# Nanobody substitutions against a DUF2158 domain-containing protein

Target, a DUF2158 domain-containing protein: MSFEPGDTVQLKSGGPLMTVEQVGKAAMTGEDTVWCVWFEKVGSRQARQEATFRPTSLEKSSPSYGGSFSVSRA

Starting nanobody, numbered sequentially along its chain: QVQLVESGGGLVQAGGSLRLSCAASRYLSSRYVSAWFRRAPGKEREFVAAINWSGSRTWYADSVKGRFTISRDHAKNTVSLQMNSLRPEDTAVYYCAIAETPKDDVPQDGLKYWGQGTRVTVSA

This is the structural model for those sequences.
């Protein structure tokens, strides 16, 4: 699985749509890692969220707009 | 525009202790991860220890676990490396580095700022 900065992704198990900020190896472990960012509503504010993932946990995804409607929108 | 200055290096006998310090010229936010690396003569630079901004997480290379302790002093805007039970193989130039990132998991190429290094020599 290959990712690039700017890709939109989700966990294979589901979850929020995220943007890849960086792909590379973690400094402390040397393991392949994907750094992601997204926003979530926390109370009345938007909070920037970030986390790291193994590449195998992610799949590419995009916002639904034009083209295909193969899945329910939630 | 972060300048890092290491200090505390020197000559010490095996079994001894040294404490290294890293001072940063600018203090931005809780998003800095600080790390120590070292380079022995003729070898590649290797990871030694790191600490996240809050101090809630630390990381150590296997070769130094139990002997070295990294700490952060927010009042002094410094990160320190306490090195105990030193061995001749710990002889190296020790570099402080930081990553301007809110992330605990720092990418290898995210360590953009490096100090000039401080020499540690451990004699047998």
């Amino acid at each position: 699985m290959s990712f690039e900065p700017g890709d939109t992704v989700q966990l294979k198990s589901g979850g929020p749509l995220m943007t890849v900020e960086q792909v590379g190896k973690a400094a402390m472990t040397g393991e392949d890692t994907v750094w992601c960012v997204w926003f979530e509503k926390v109370g009345s504010r938007q909070a920037r969220q970030e986390a790291t993932f193994r590449p195998t946990s992610l799949e590419k995804s995009s916002p639904s707009y034009g083209g295909s409607f193969s899945v329910s929108r939630a | 525009q972060v300048q890092l200055v290491e200090s505390g290096g020197g000559l010490v006998q095996a079994g001894g202790s040294l404490r290294l310090s890293c001072a940063a010229s600018r203090y931005l936010s809780s998003r800095y991860v600080s790390a120590w690396f070292r380079r022995a003569p003729g070898k590649e630079r290797e990871f030694v220890a790191a600490i996240n901004w809050s101090g809630s997480r630390t990381w150590y290379a296997d070769s130094v676990k139990g002997r070295f302790t990294i700490s952060r002093d927010h009042a002094k805007n410094t990160v320190s490396l306490q090195m105990n039970s030193l061995r001749p193989e710990d002889t190296a130039v020790y570099y402080c580095a930081i990553a301007e990132t809110p992330k605990d998991d720092v990418p290898q190429d995210g360590l953009k700022y490096w100090g000039q290094g401080t020499r540690v020599t451990v004699s047998a």

All structures and changes in binding here are computer predictions, not laboratory measurements.

## Ala50Arg and Asp109Thr

What happens when the binder takes Ala50Arg in CDR2 and Asp109Thr in CDR3?

Prediction: The variant underperforms the starting design in silico. Neither is placed reliably on the target, so contacts cannot explain the drop.

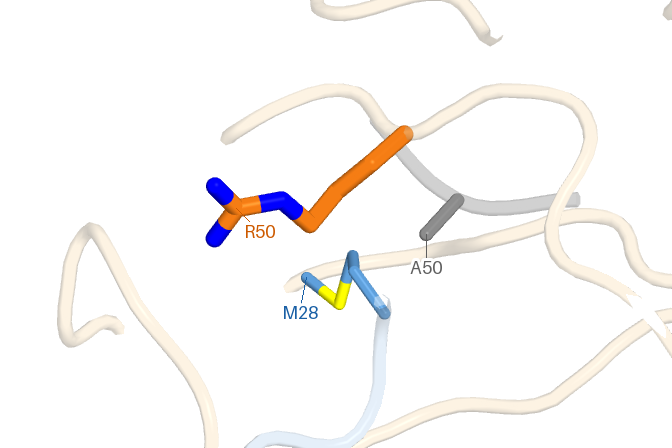
Ala50Arg near target Met28, with the old side chain gray, the new one orange and the target's residues blue. These views use one predicted model apiece and draw its polar contacts as dashes; the discussion ignores those that don't recur across predictions.

## Lys103Arg, Asp104Arg and Val106Trp

How does CDR3 respond to Lys103Arg, Asp104Arg and Val106Trp?

Prediction: Predicted affinity is lower than the starting design's. The loop gains positive charge and bulk, but where it meets the target remains uncertain.

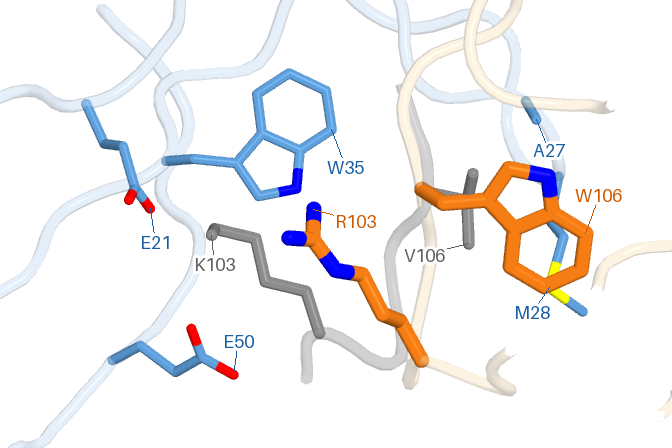
Val106Trp and Lys103Arg with target Glu21, Met28, Trp35 and Glu50.

## Asp109Glu

Does Asp109Glu alone make a difference?

Prediction: Modelled binding is about unchanged, and the starting design stays. Lengthening this acidic side chain by one carbon does not settle how the binder sits.

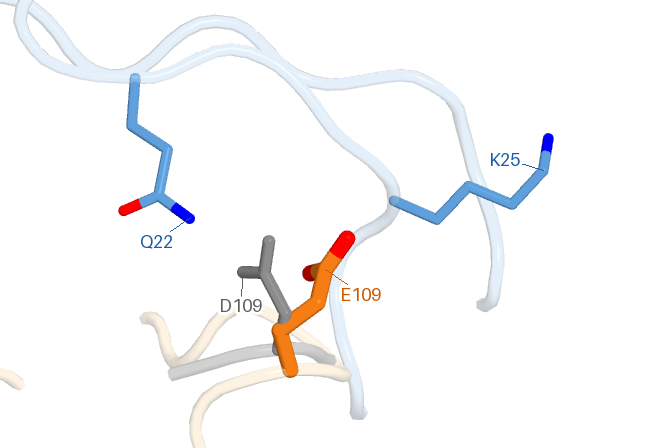
Asp109Glu with target Gln22 and Lys25.

## Asp105Ser and Leu111Val

What follows from Asp105Ser and Leu111Val in CDR3?

Prediction: The pair lowers predicted affinity relative to the start. Both side chains shrink and a charge disappears, with no dependable complex to show which change matters.

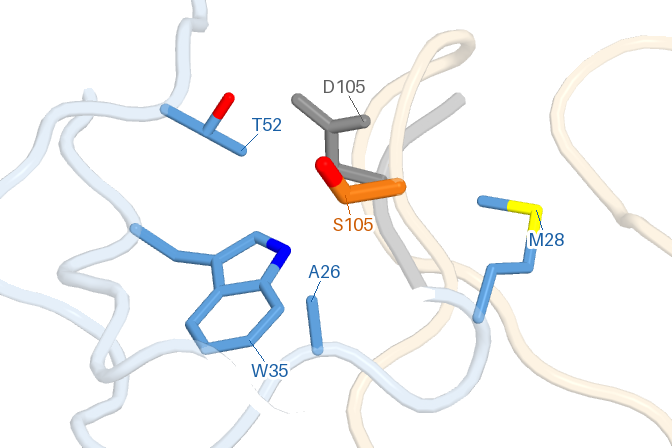
Asp105Ser with target Ala26, Met28, Trp35 and Thr52.

## Ala50Met and Pro102Leu

How does Ala50Met fare alongside Pro102Leu in CDR3?

Prediction: In silico, this variant is roughly level with the start and is not kept. It does adopt a defined position, with binder Met50 against target Met28, while binder Leu102 finds no consistent partner.

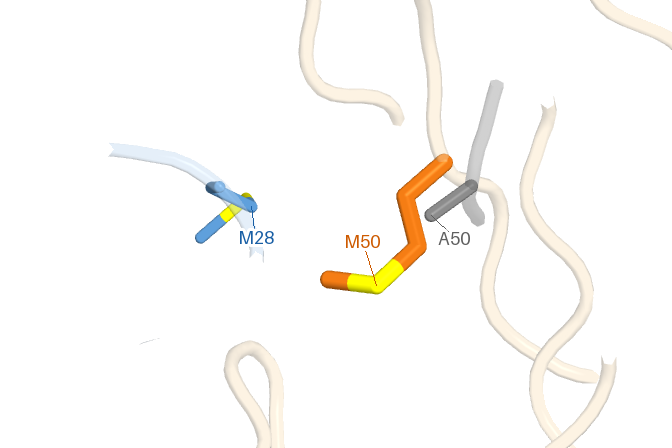
Ala50Met beside target Met28.

## Val106Lys and Asp109Ile

What do Val106Lys and Asp109Ile do together?

Prediction: They underperform the start in silico. CDR3 gains a positive charge and loses a negative one, but its placement is too uncertain to suggest a cause.

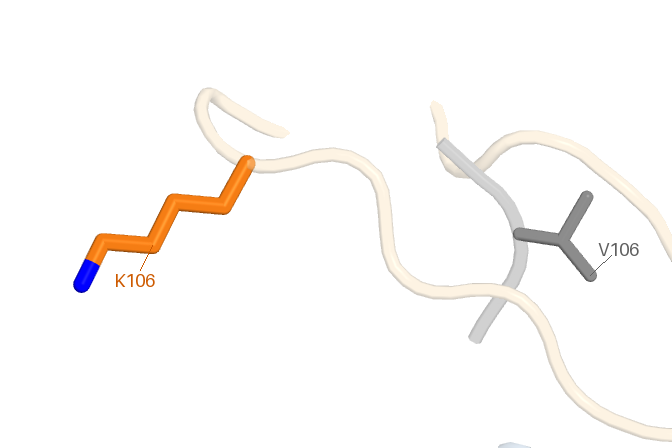
Val106Lys, with the old binder laid onto the new pose and no target residue close enough to draw.

## Lys103Tyr and Asp104Glu

Do Lys103Tyr and Asp104Glu shift predicted binding?

Prediction: Computed affinity stays about the same, so the start is retained. With an aromatic ring at 103 and a longer acid at 104, the binder still lacks a clear binding position.

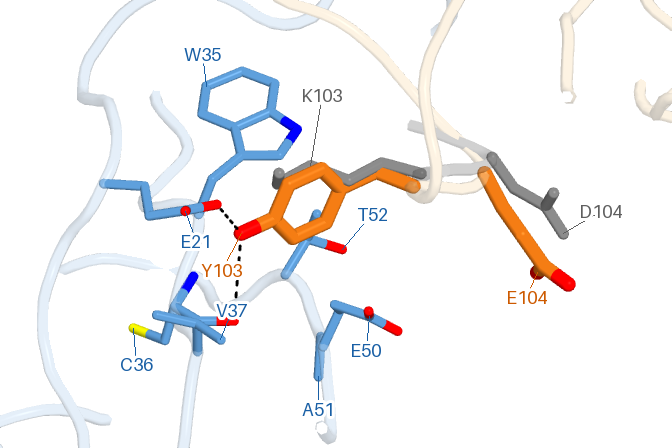
Lys103Tyr and Asp104Glu with target Glu21, Trp35, Cys36 and Glu50.

## Val33Tyr, Gln108Glu and Leu111Ile

What about Val33Tyr in CDR1 with Gln108Glu and Leu111Ile in CDR3?

Prediction: Compared with the start, predicted affinity is lower. No trustworthy contacts are available to separate the effects of the added ring, added charge and altered branching.

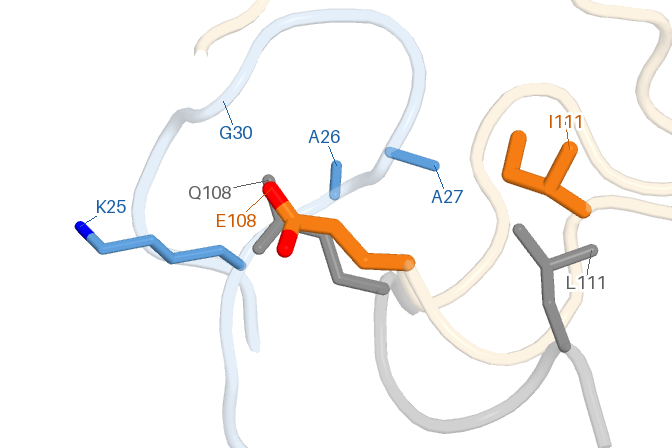
Gln108Glu and Leu111Ile with target Lys25, Ala26, Ala27 and Gly30.

## Lys103Arg, Asp104Asn and Pro107Met

How do Lys103Arg, Asp104Asn and Pro107Met compare with the start?

Prediction: This combination underperforms in silico, leaving the start as the best design so far. CDR3 loses an acid and a rigid proline, but the modelled complex is too doubtful to interpret.

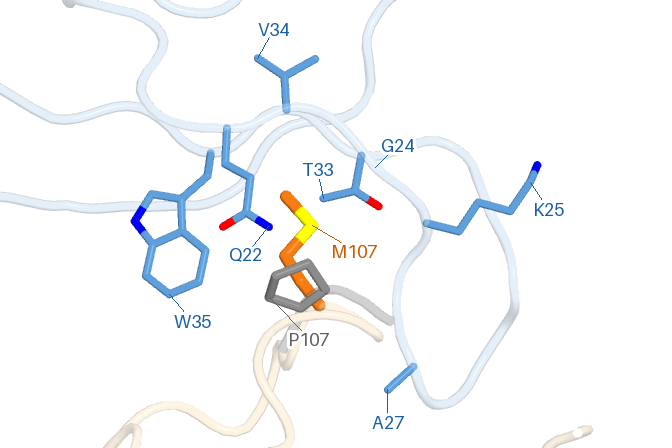
Pro107Met with target Gln22, Gly24, Lys25 and Trp35.

## Pro102Thr, Asp109Glu and Leu111Phe

What results from combining Pro102Thr, Asp109Glu and Leu111Phe?

Prediction: The variant outperforms the start in silico, and all three substitutions carry forward. The binder now has a defined position: its Phe111 rests on target Ala27 and Met28, its Glu109 hydrogen-bonds to target Gln22, and its Thr102 makes no lasting contact.

A broad aromatic ring plausibly suits that nonpolar target loop. Asp109Glu made little difference alone, but the contributions within this trio cannot be separated.

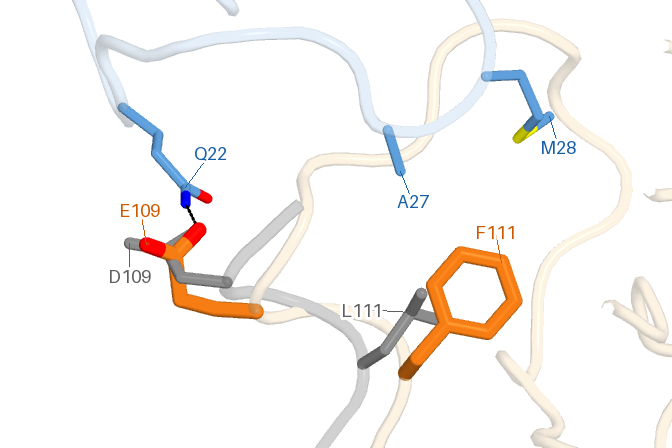
Leu111Phe and Asp109Glu with target Gln22, Ala27 and Met28.

## Ala50Val

How does Ala50Val affect the best design so far?

Prediction: Predicted affinity hardly moves, and alanine stays. Binder Ala50 touches target Met28, whereas valine also reaches target Ala27.

Binder Arg57 gains contact with target Met28, and binder Trp59 with target Thr29 and Gly30. However, binder Phe47 leaves target Met28, and binder Asp105 loses its hydrogen bonds to target Trp35 and Thr52. These gains and losses may cancel.

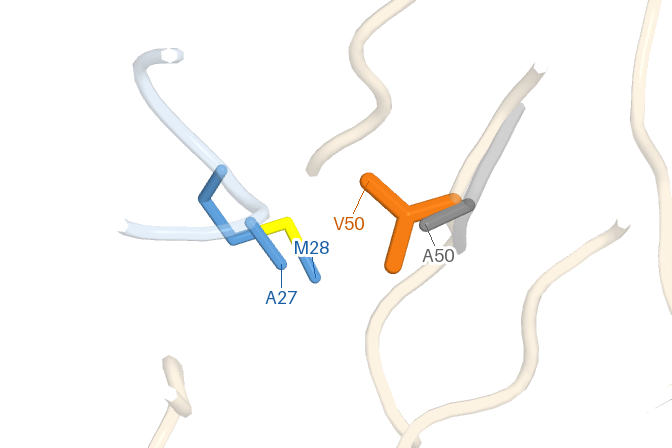
Ala50Val with target Ala27 and Met28, the old binder laid onto the new pose.

## Trp59Tyr and Pro107Leu

What is the effect of Trp59Tyr in CDR2 with Pro107Leu in CDR3?

Prediction: Predicted affinity is far lower, and the pair is dropped. Beforehand, binder Trp59 lies against target Met28, and binder Pro107 against target Gln22 and Trp35. Afterward, the binder cannot be placed reliably. A smaller ring at 59, a more flexible loop at 107, or both could be responsible.

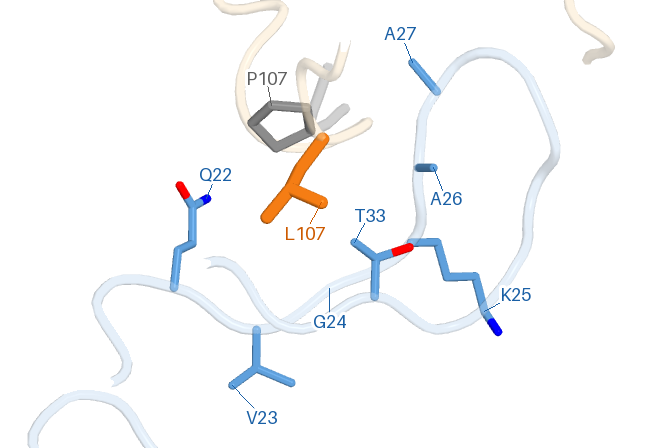
Pro107Leu with target Gln22, Gly24, Lys25 and Ala27.

## Asp105Val

What does Asp105Val do on its own?

Prediction: It outperforms the best design so far in silico and is kept. Binder Asp105 touches and hydrogen-bonds to target Thr52. Valine gives up that bond, but keeps the contact and a backbone hydrogen bond to target Trp35, and now also packs against that tryptophan.

Elsewhere, binder Lys103 gains a salt bridge to target Glu21, while binder Glu109 loses its bond to target Gln22. Position 105 seems to prefer a nonpolar group, perhaps because burying a charge is costly. Polar serine was tried only alongside Leu111Val, in a variant that underperforms.

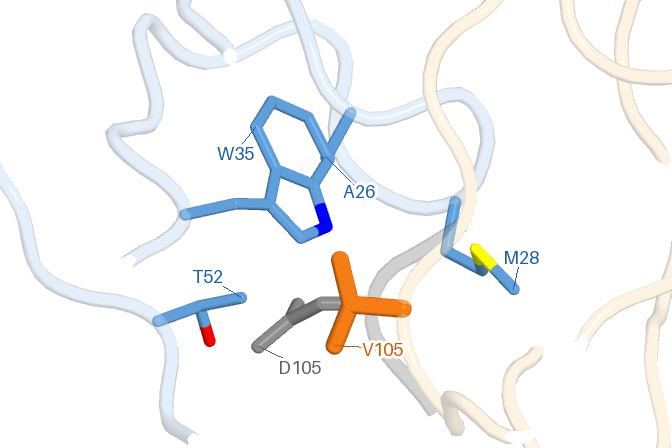
Asp105Val with target Ala26, Met28, Trp35 and Thr52.

## Thr102Pro and Lys103Tyr

What happens with Thr102Pro, which restores the starting residue, plus Lys103Tyr?

Prediction: Predicted affinity is far higher, and both substitutions carry forward. Binder Lys103 forms salt bridges with target Glu21 and Glu50 and touches Trp35, but sits near the target's similarly charged Arg48. Tyrosine instead lies across target Trp35, Cys36, Glu50, Ala51 and Thr52, hydrogen-bonding to Glu21 and the Cys36 backbone.

Binder Pro102 rests on target Glu50, which threonine only grazes, and binder Val105 shifts its packing from target Trp35 to Ala26. Tyrosine probably suits these strands by covering them while avoiding charge repulsion. Still, neither substitution is isolated, and Lys103Tyr with Asp104Glu leaves the start about unchanged, so context appears to matter.

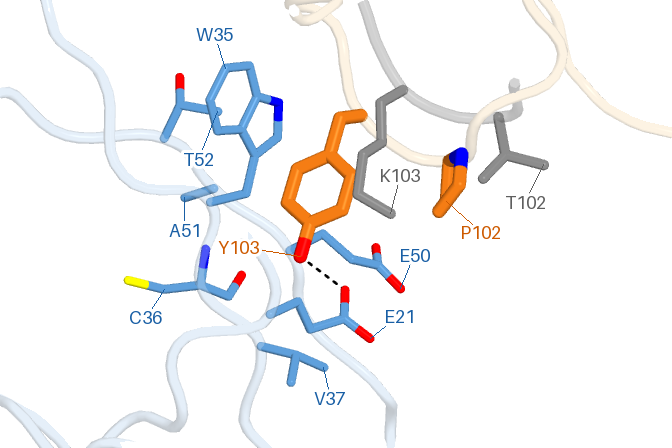
Lys103Tyr and Thr102Pro with target Glu21, Trp35, Cys36, Glu50 and Thr52.

## Pro102His, Pro107Leu and Gln108Glu

How does the loop take Pro102His, Pro107Leu and Gln108Glu?

Prediction: The variant underperforms by a wide margin in silico and is set aside. Binder His102 keeps contact with target Glu50 and adds a hydrogen bond to target Arg48. Binder Leu107 retains target Gln22 and Trp35 and adds Gly24.

Binder Glu108 still touches target Ala27, but loses glutamine's packing and backbone hydrogen bond with target Lys25. Binder Tyr103 also stops packing against target Cys36, while binder Val105 regains target Trp35. Removing two prolines may loosen the loop, though no single substitution can be blamed.

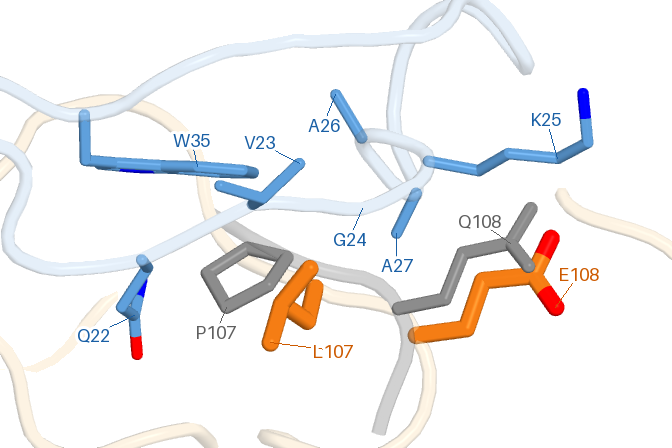
Pro107Leu and Gln108Glu with target Gln22, Gly24, Lys25, Ala27 and Trp35.

## Gln108Ile

What does Gln108Ile change by itself?

Prediction: It lowers predicted affinity, so glutamine stays. Binder Gln108 lies against target Lys25 and Ala27 and pairs backbone to backbone with Lys25. Isoleucine only brushes them, and the hydrogen bond disappears.

Binder Phe111 also loses target Ala27. New contacts from binder Phe47 to target Ala27, and from binder Val33 and Val105 to target Met28, do not compensate. Since both the Glu108 and Ile108 variants lose the backbone bond, glutamine may help hold the main chain in place.

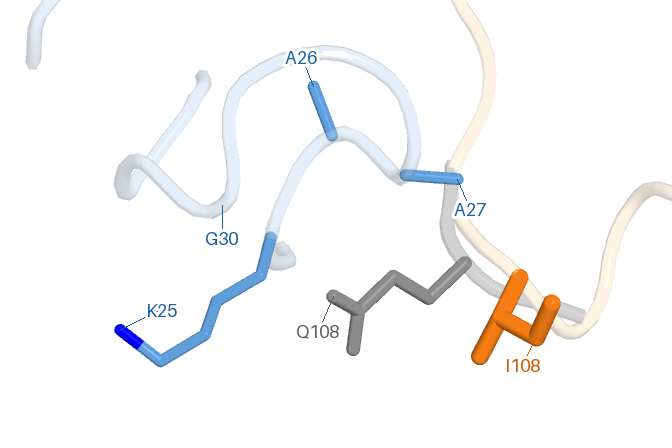
Gln108Ile with target Lys25, Ala26, Ala27 and Gly30.

## Asp104Gly and Pro107Arg

Where do Asp104Gly and Pro107Arg leave predicted binding?

Prediction: Computed affinity is far lower, and neither is kept. Binder position 104 only skims target Met28 with either residue. Binder Arg107 replaces proline's packing on target Gln22 with a hydrogen bond and touches target Gly24 and Trp35, while binder Val105 loses target Ala26.

These modest changes do not explain so large a drop. Adding glycine and removing proline may make the loop harder to hold in its bound shape.

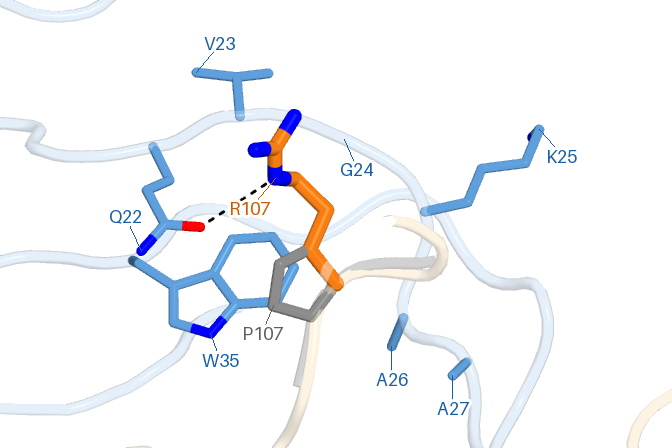
Pro107Arg with target Gln22, Gly24, Ala26 and Trp35.

## What this target wants from a binder

The best design overall carries Lys103Tyr, Asp105Val, Asp109Glu and Leu111Phe, and far outperforms the start in silico, with a confidently modelled interface.

Its sequence: QVQLVESGGGLVQAGGSLRLSCAASRYLSSRYVSAWFRRAPGKEREFVAAINWSGSRTWYADSVKGRFTISRDHAKNTVSLQMNSLRPEDTAVYYCAIAETPYDVVPQEGFKYWGQGTRVTVSA

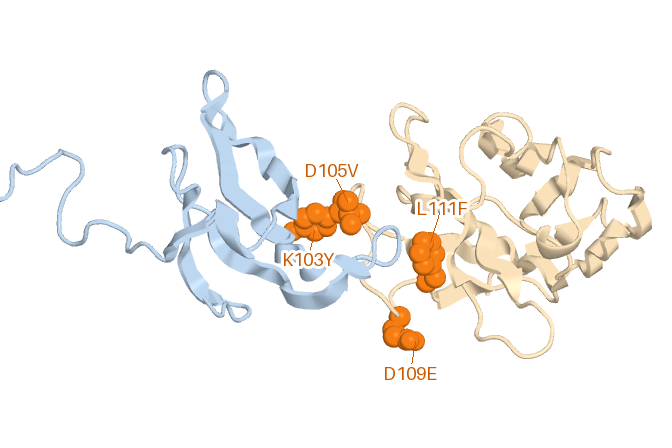
The whole final complex, target pale blue and binder pale orange, with side chains that differ from the start as orange spheres.

The predictions favor an interface carried by CDR3. Against the target's strands, they favor an aromatic, hydrogen-bonding tyrosine at binder position 103, accompanied by Pro102, and a compact nonpolar valine at 105. Binder Arg31 adds a salt bridge to target Glu50.

Around the target's loop, they favor backbone pairing and nonpolar cover. Binder Val106 and Gln108 hydrogen-bond to the main chain of target Ala27 and Lys25, respectively. Binder Phe111 covers target Ala27, while binder Phe47, Ala50 and Trp59 surround target Met28.

The predictions argue against returning an acid to binder position 105 or replacing Gln108, and show no benefit from enlarging Ala50. They also favor keeping Pro107: every variant that replaces it underperforms in silico, although each carries other substitutions too.